Researcher: The starting design is an antibody Fv against a carboxymuconolactone decarboxylase family protein. How does it sit?

Target sequence: MSERYLKGAEKLNELEPNGANNLIDAFNEVCPDLAKYTIEYPFGDILQRDGLDYRTRELVTIAALTALGNCQPQLNGHINGALNIGCTQKEITEVILQMSVYAGFPAAINGMTVAKEVFESRNEISV

Starting design: VH: QVQLVQSGAEVKKPGASVKVSCKASGYTFTFYNLHWVRQAPGQGLEWMGYIQIIFNHAKYNEKFRGKATMTSDTSASTAYMELSSLRSDDTAVYYCARELNNRGLLAYWGQGTTVTVSS VL: DIVMTQSPSTLSASVGDRVTITCKASQDIKKYLAWYQQKPGKAPKLLISDGKKRLSGVPSRFSGSGSGTEFTLTISSLQPDDFATYFCQQYISSPYTFGQGTKLEIK

A model of the two together, with the target as the first chain:
């Protein structure tokens, strides 16, 4: 395995504890390279760069997925991941609310609906 | 509220098959993997596998490969597990369970479906 | 496959006792261990995640500790409602295996 892959898998697993394996499991029979490239490039290359810390990068990702729309499963995963690495619910809701300005209220409402589901699910765990 | 409601108890003869259903409500069905866990009478819990609903892709515990087939119908928010070529040692309670935050952690459980295989 | 071994298999105790159940993993599972409670005829109930995090609504008398390969569930003052079977489960990698269970019985 490449160094990009190993670093990418570690980075992804910080976000989602079984994330790399889940991705491989999903596509290994159909297109293993999709899983490999998703690990190597976003997580192994881009998210390894200096300039923005992981928390900031996840907030940017949430903004982008909210604005794009039609990415609700990925948005769900990244909101969960952002909370796992130390982003707050307040930070996440502010990011999504800001997308009402740049992507319109339908995108913001759809994104906030996903966030609400994540927050409700996590409120069932005592810290 | 997250709820998983399973189909009713089944009594089958050896060699038959059975299809257990698990109807989900209270959450976005495609967002979370569903797992199947069995418990033979007086025994512990055995993880059978999971289905990644969004991809309609199942991963099986090797022990149950060829025995179990896990599928889903997103339009009905329902997961299925079919057991083929039933034997008496397939007698068990079968549970569906939903992951918490896609971490393999089973926070929400169905009520269980008893499958009895007898001559 | 990661083998999860619980001890003891059966534990007899009285109301008010402090009890401890141990779970050993055959390889390093870091913090990724859950504890479940199961009463006869009922589905398992998730009590603790990540080795030590109680779920909402789980009484504070339940606590978990450990990491790596050895984990412990402790009930600090046993109540009548706590007589049940307890399972550990690793969720670091599939197959997501369970321990064989510990039956907690009234003495």
């Amino acid at each position: 395995m490449s160094e990009r892959y190993l670093k990418g898998a570690e980075k992804l697993n910080e976000l989602e504890p079984n994330g790399a394996n889940n991705l491989i499991d999903a596509f290994n029979e159909v297109c293993p390279d999709l899983a490999k490239y998703t690990i190597e490039y976003p997580f192994g290359d881009i998210l390894q760069r200096d300039g923005l810390d992981y928390r900031t990068r996840e907030l940017v990702t949430i903004a982008a997925l909210t604005a794009l729309g039609n990415c609700q499963p990925q948005l769900n995963g990244h909101i969960n991941g952002a909370l796992n690495i130390g982003c707050t619910q307040k930070e996440i809701t502010e990011v999504i609310l800001q997308m009402s300005v740049y992507a319109g209220f339908p995108a913001a409402i759809n994104g906030m609906t996903v966030a609400k589901e994540v927050f409700e699910s996590r409120n069932e765990i005592s810290v | 509220q997250v709820q998983l409601v399973q189909s009713g108890a089944e009594v089958k003869k050896p060699g038959a098959s059975v299809k257990v259903s698990c109807k989900a409500s209270g959450y976005t069905f495609t967002f979370y993997n569903l797992h199947w866990v069995r418990q033979a009478p007086g025994q512990g819990l055995e993880w059978m596998g999971y289905i990644q609903i969004i991809f309609n892709h199942a991963k099986y515990n090797e022990k149950f490969r060829g025995k179990a087939t896990m599928t889903s119908d997103t339009s009905a928010s329902t997961a299925y597990m079919e057991l083929s070529s039933l034997r008496s040692d397939d007698t068990a309670v079968y549970y569906c369970a939903r992951e918490l935050n896609n971490r393999g952690l089973l926070a929400y459980w169905g009520q269980g479906t008893t499958v009895t295989v007898s001559s | 496959d990661i083998v999860m071994t619980q001890s003891p298999s059966t534990l007899s105790a009285s109301v008010g006792d402090r009890v401890t159940i141990t779970c050993k993993a055959s390889q390093d599972i870091k913090k990724y261990l859950a504890w479940y409670q199961q009463k006869p005829g009922k589905a398992p109930k998730l009590l603790i995640s990540d080795g030590k995090k109680r779920l909402s609504g789980v009484p504070s008398r339940f606590s978990g500790s450990g990491s790596g390969t050895e984990f412990t569930l402790t009930i600090s003052s046993l109540q009548p409602d706590d007589f049940a079977t307890y399972f550990c489960q690793q969720y670091i990698s599939s197959p997501y295996t369970f321990g064989q269970g510990t039956k907690l019985e009234i003495k």

Modeller: It has no reliably predicted position on the target. All structures and binding changes here are computed, not observed. Numbering runs sequentially along each chain, rather than following an antibody scheme. Each step is compared with the parent, the best design so far.

Researcher: The first step introduces VH F31N with VL R54L and I92Y. What happens to binding?

Modeller: Predicted binding decreases, so the edits are dropped. They remove a ring from CDR-H1 and a charge from CDR-L2, and add a ring to CDR-L3. Neither design docks convincingly, so contacts cannot explain the decline.

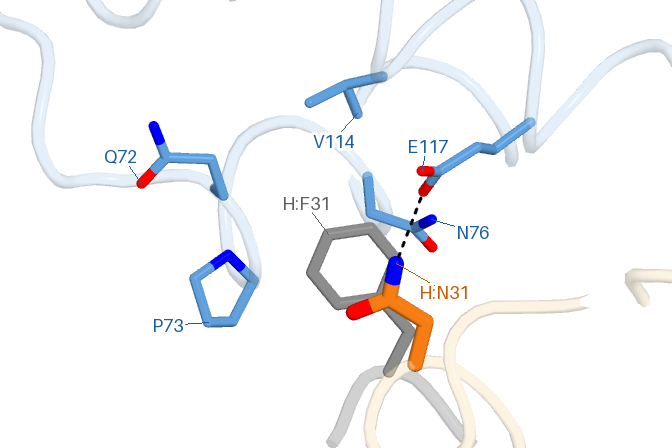
VH F31N is shown near target Gln72, Pro73 and Asn76, with the old side chain gray, the new one orange and target residues blue. Dashes in these pictures mark polar contacts in a single prediction; the description keeps to bonds found in a majority of the models.

Researcher: Suppose VH Q52Y, I54N and L100E go in instead. What would happen?

Modeller: Binding would probably weaken. CDR-H2 gains an aromatic ring and trades a hydrophobic side chain for an amide, while CDR-H3 gains an acid. The placement remains uncertain, and the starting design stays the parent.

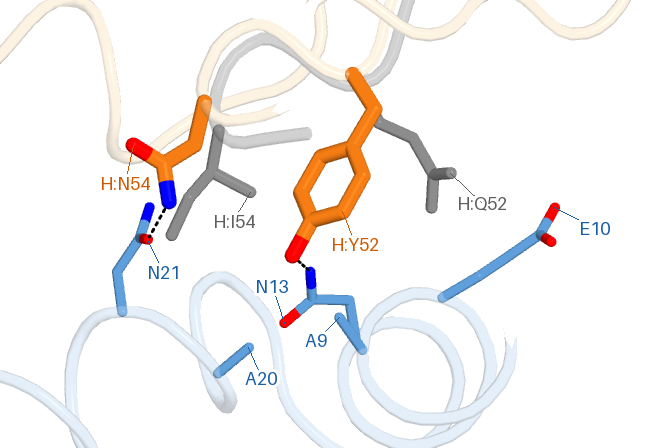
VH Q52Y and I54N appear near target Glu10, Asn13 and Asn21, with the old binder laid onto the new pose.

Researcher: Would the VH N101G variant bind more weakly than the parent, or more strongly?

Modeller: Far more strongly, most likely, and it becomes the parent. The Fv now has a well-defined pose, although Gly101 in CDR-H3 only grazes target Asn80 and Arg122. Such light contact hardly explains the gain. Perhaps replacing asparagine lets the loop settle so that its neighbours can engage.

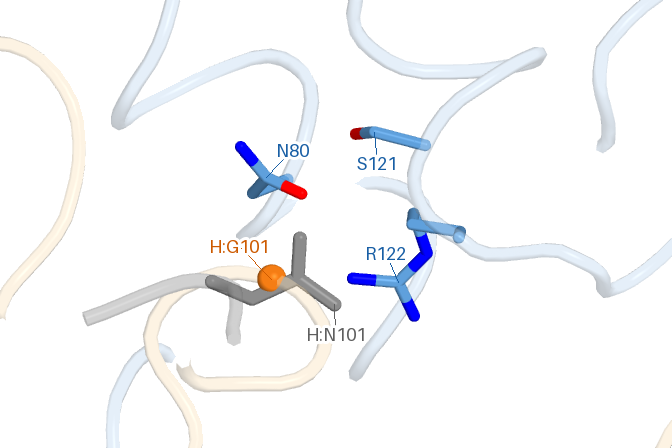
VH N101G is shown with target Asn80, Ser121 and Arg122.

Researcher: Next comes VH T28Y. What happens to binding?

Modeller: It drops sharply in the prediction. In the parent, Thr28 of CDR-H1 hydrogen-bonds to target Glu117 through both backbone and side chain. With tyrosine, the Fv has no dependable placement. Its hydroxyl lies much farther from the backbone and probably cannot reproduce that close pairing, so threonine stays.

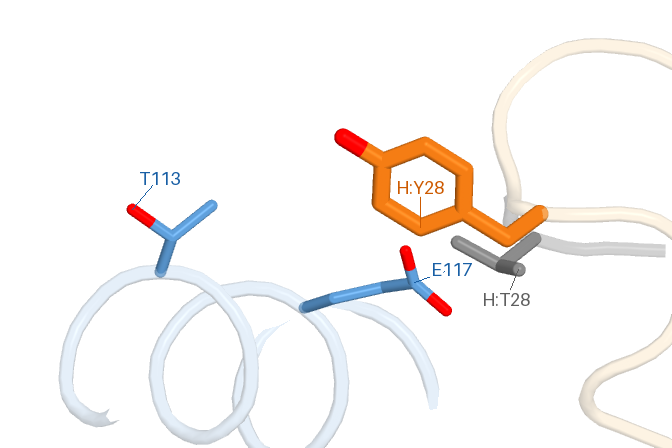
VH T28Y appears near target Thr113 and Glu117, with the variant laid onto the parent's pose.

Researcher: Suppose VH N102R is introduced. How would binding respond?

Modeller: It would probably weaken greatly. Asn102 in CDR-H3 nestles against target Glu16 and Asn80, hydrogen-bonding to Glu16, Asn84 and the backbone of Gly77. Arginine might seem a good partner for the glutamate, but the pose becomes uncertain, suggesting it is too long for this niche. Asparagine is kept.

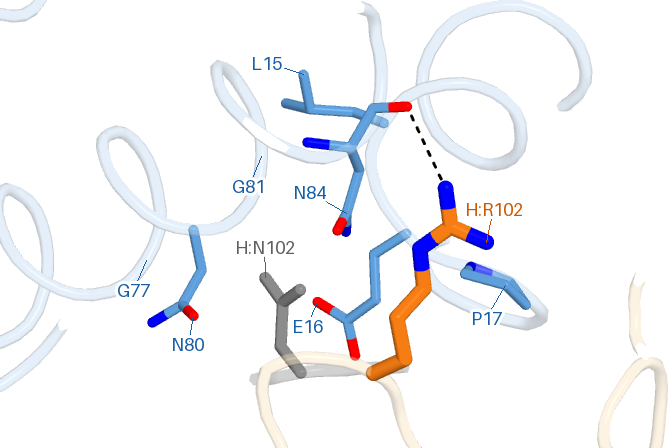
VH N102R is shown among target Glu16, Gly77, Asn80 and Asn84.

Researcher: Would VH T28I and F55H with VL Y91F bind more weakly or more strongly?

Modeller: Much more weakly, most likely, so none is kept. Isoleucine lacks the hydroxyl that VH Thr28 offers target Glu117. Histidine is more polar than VH Phe55, which rests on hydrophobic target Ala26 and Phe27. VL Tyr91 only brushes target Pro17. The VH edits look more suspect, but the variant has no clear pose to confirm that.

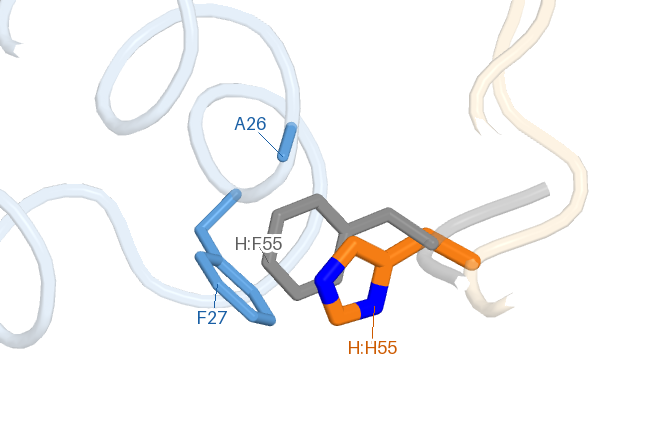
VH F55H appears beside target Ala26 and Phe27, with the variant laid onto the parent's pose.

Researcher: This step introduces VH F31K, I54V and L100S. What does binding do?

Modeller: Computed binding falls steeply, and the parent stands. VH Phe31 lies against target Gln72, Pro73, Asn76 and Glu117, VH Ile54 against target Pro73, and VH Leu100 against target Glu124. Each edit gives up hydrophobic surface, which together may be why the variant no longer settles into place.

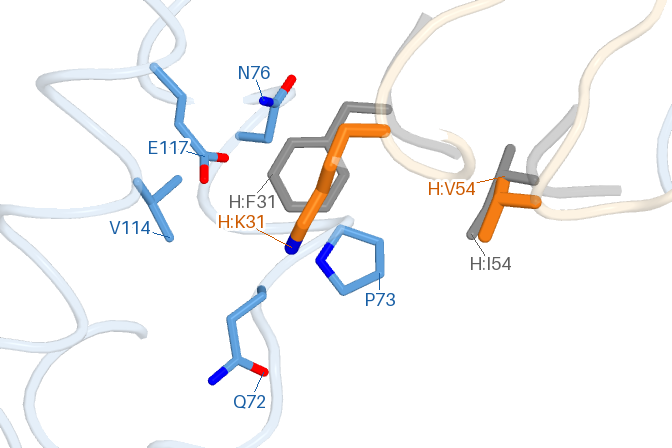
VH F31K and I54V are shown with target Gln72, Pro73, Asn76 and Glu117.

Researcher: Suppose the edits are VH K59R and R103Q with VL R54F. What would follow?

Modeller: Binding would likely improve, and all three carry forward. VH Arg59 keeps the lysine's salt bridge to target Asp25. VH Gln103 gives up a salt bridge to target Glu124 but removes a positive charge near target Arg122. VL Phe54 meets target Ile125 and Ser126, where arginine made no lasting contact. Elsewhere, VH Tyr108 engages target Glu124, while VH Asn102 loses its hydrogen bonds to target Glu16 and Asn84. New packing and reduced repulsion may both contribute.

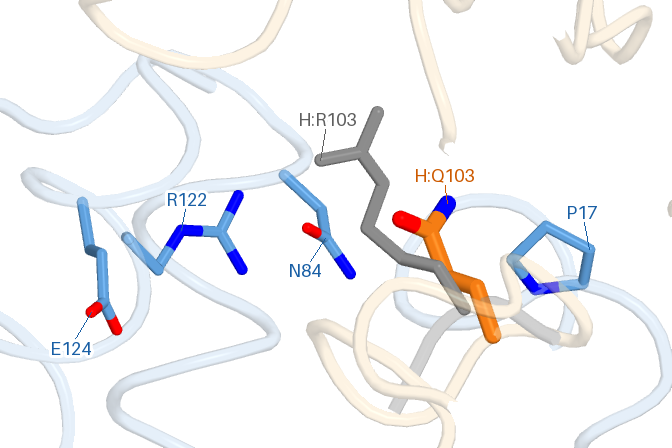
VH R103Q is shown with target Pro17, Asn84, Arg122 and Glu124.

Researcher: Would VH R59K and G101T with VL F54L be weaker than this parent, or stronger?

Modeller: Far weaker, by the prediction, so they are discarded. VH Lys59 still pairs with target Asp25. VH Thr101 presses against target Asn80 and Arg122 but lacks glycine's backbone hydrogen bond to target Asn84. VL Leu54 exchanges the ring's packing for backbone hydrogen bonds with target Ser126. VH Tyr32 and Asn102 also lose their respective contacts with target Asn80 and Glu16. No single edit can be blamed.

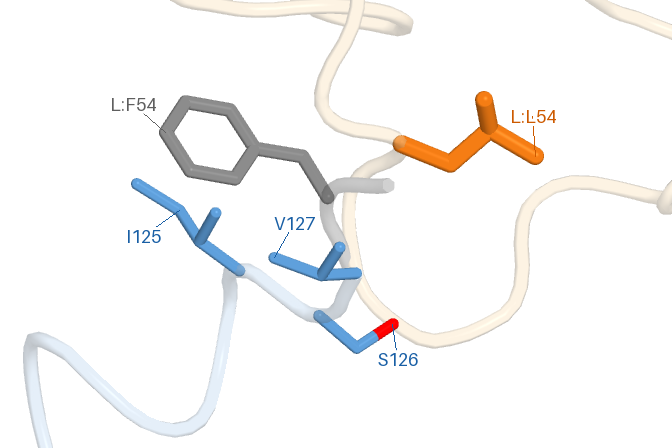
VL F54L is shown beside target Ile125, Ser126 and Val127.

Researcher: Now take VH Q52D and N102R with VL I92Y. What happens to binding?

Modeller: A large decrease is predicted, leaving the parent unchanged. VH Gln52 sits at the edge of target Asp25, where another acid could be repelled. VH Asn102 leans on target Glu16, and VL Ile92 bonds backbone to backbone with target Asn18. The variant cannot be placed reliably. N102R is the leading suspect, having done similar damage alone.

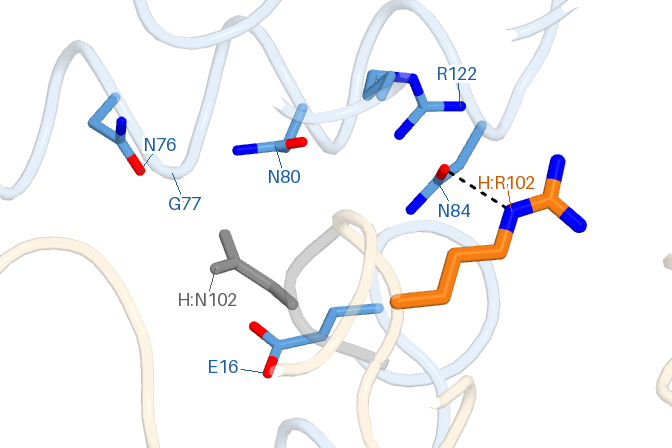
VH N102R is shown with target Glu16, Asn80, Asn84 and Arg122.

Researcher: Suppose VH I54W is introduced alone. What would happen?

Modeller: Binding would probably weaken, so isoleucine stays. Either side chain contacts target Pro73 from CDR-H2. With tryptophan, however, VH Tyr32 loses its hydrogen bond to target Asn80 and VH Tyr108 its packing against target Glu124. The extra bulk may shift the Fv without finding a new partner.

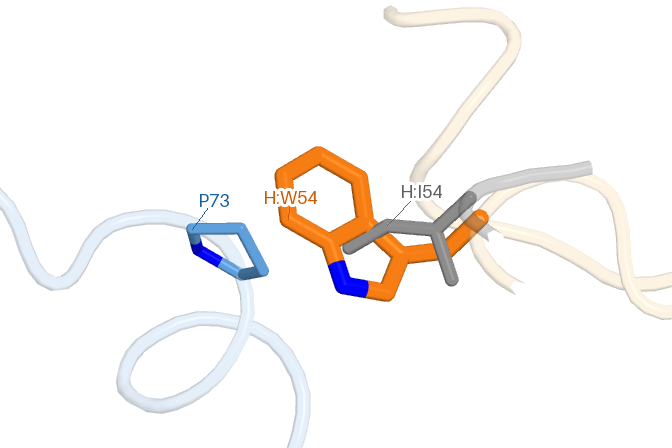
VH I54W is shown against target Pro73.

Researcher: Would VH Y32L and R98S with VL K53R weaken binding or strengthen it?

Modeller: Weaken it greatly, most likely, and the parent is retained. VH Tyr32 hydrogen-bonds to target Asn76 and Asn80, and VH Arg98 to target Ser121. Leucine has no hydroxyl and serine has little reach, which may explain why the pose becomes unreliable. The VL edit is conservative, at a position that only skims target Ile125 and Ser126.

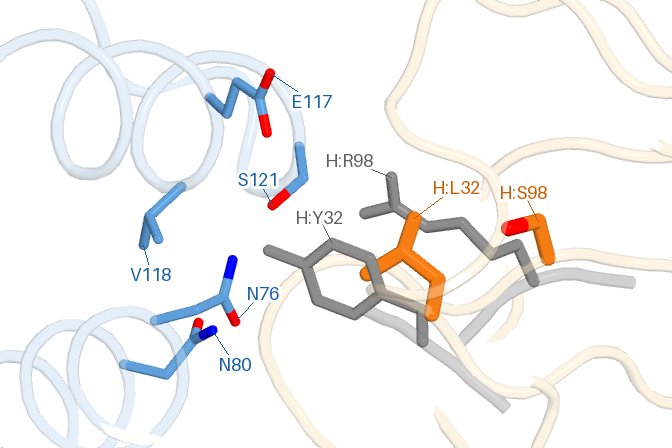
VH Y32L and R98S are shown with target Asn76, Asn80 and Ser121.

Researcher: The next step brings VH R59T and G101L with VL L55K. What happens to binding?

Modeller: Predicted binding stays about the same, and the edits are not adopted. VH Thr59 touches target Asp25 without the salt bridge, and VL position 55 remains peripheral. VH Leu101 trades the backbone bond to target Asn84 for packing against target Asn80, Ser121 and Arg122, so a larger residue can fit here. Added packing, including at VH Phe31, may offset the lost polar contacts.

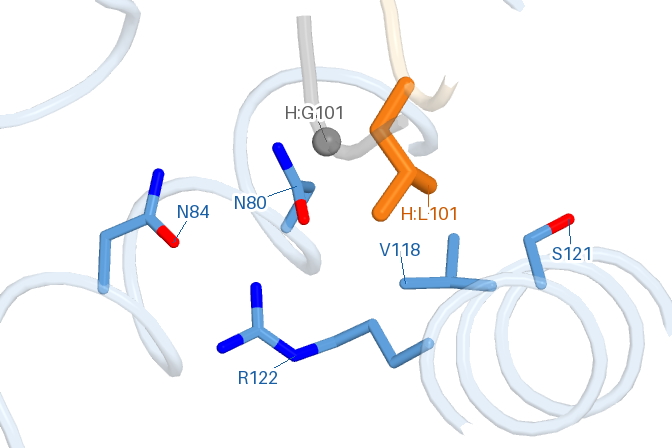
VH G101L is shown among target Asn80, Asn84, Ser121 and Arg122.

Researcher: Suppose VH Q103R goes in with VL S56R and S94Y. What would binding do?

Modeller: It would likely improve, making this the parent. In CDR-L3, Ser94 scarcely reaches target Asn18, whereas tyrosine lies against target Asn18 and Asn21 and hydrogen-bonds to Asn22. A ring with a polar tip suits those amides. VL Arg56 spreads along target Asn123 to Ile125, where serine made just a backbone bond. VH Arg103 regains contact with target Asn84 but again approaches target Arg122. The contributions cannot be separated.

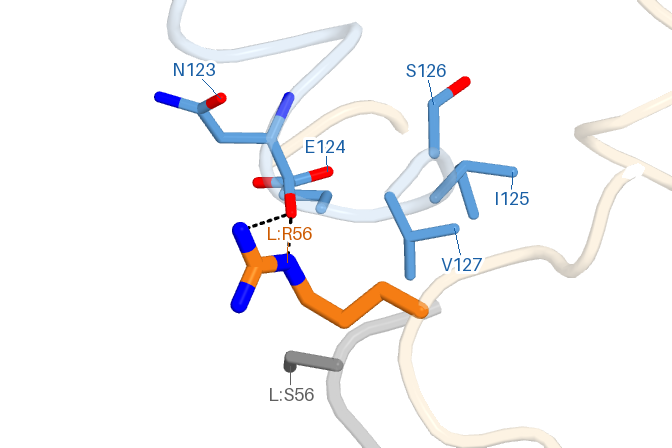
VL S56R is shown along target Asn123 to Val127.

Researcher: Would VH H57R and L105F with VL R56S bind more weakly or more strongly?

Modeller: More strongly, most likely, and the edits are kept. Arg57 in CDR-H2 preserves histidine's hydrogen bond to the target Asp25 backbone and adds a salt bridge to target Glu29. That is a plausible source of the gain, though not isolated. Neither residue at VH 105 makes steady contact with the target. VL Ser56 keeps the backbone bond to target Ile125 and lies against Ser126 and Val127, so arginine seems dispensable there.

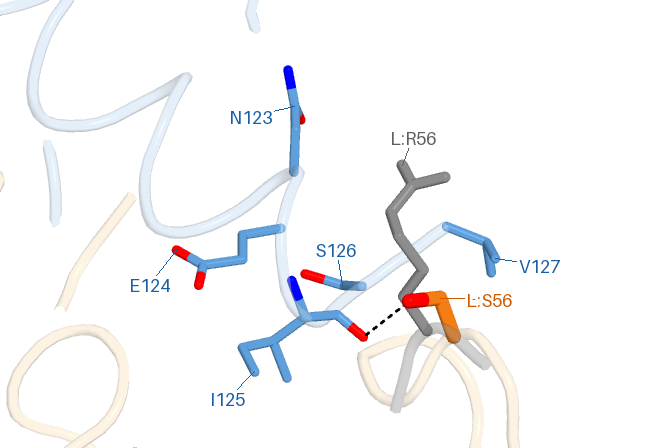
VL R56S is shown along target Asn123 to Val127.

Researcher: Which design is best overall?

Modeller: This last one, predicted to bind far better than the start. It carries VH H57R, K59R, N101G and L105F, plus VL R54F and S94Y.

Final design: VH: QVQLVQSGAEVKKPGASVKVSCKASGYTFTFYNLHWVRQAPGQGLEWMGYIQIIFNRARYNEKFRGKATMTSDTSASTAYMELSSLRSDDTAVYYCARELGNRGFLAYWGQGTTVTVSS VL: DIVMTQSPSTLSASVGDRVTITCKASQDIKKYLAWYQQKPGKAPKLLISDGKKFLSGVPSRFSGSGSGTEFTLTISSLQPDDFATYFCQQYISYPYTFGQGTKLEIK

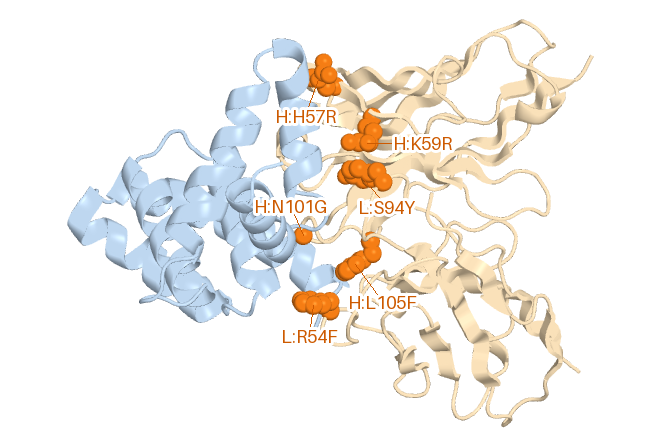
The whole final complex shows the target in pale blue and the binder in pale orange, with side chains that differ from the start as orange spheres.

Researcher: So what does this target want from a binder?

Modeller: The predictions favor hydrogen-bonding side chains in CDR-H1: Thr28 for target Glu117, and Tyr32 for target Asn76 and Asn80. They favor hydrophobic cover from VH Phe31 and Ile54 over target Pro73, and from VH Phe55 over target Ala26 and Phe27. In CDR-H3, glycine in place of Asn101 is the only gain traced to a single edit, though leucine is tolerated in one combination.

With less certainty, they favor arginines at VH 57 and 59 facing target Glu29 and Asp25, and aromatics at VL 54 and 94, beside target Ser126 and the Asn18 to Asn22 stretch respectively. They argue against tyrosine at VH 28, tryptophan at VH 54 and arginine at VH 102, and against stripping several hydrophobic contacts at once.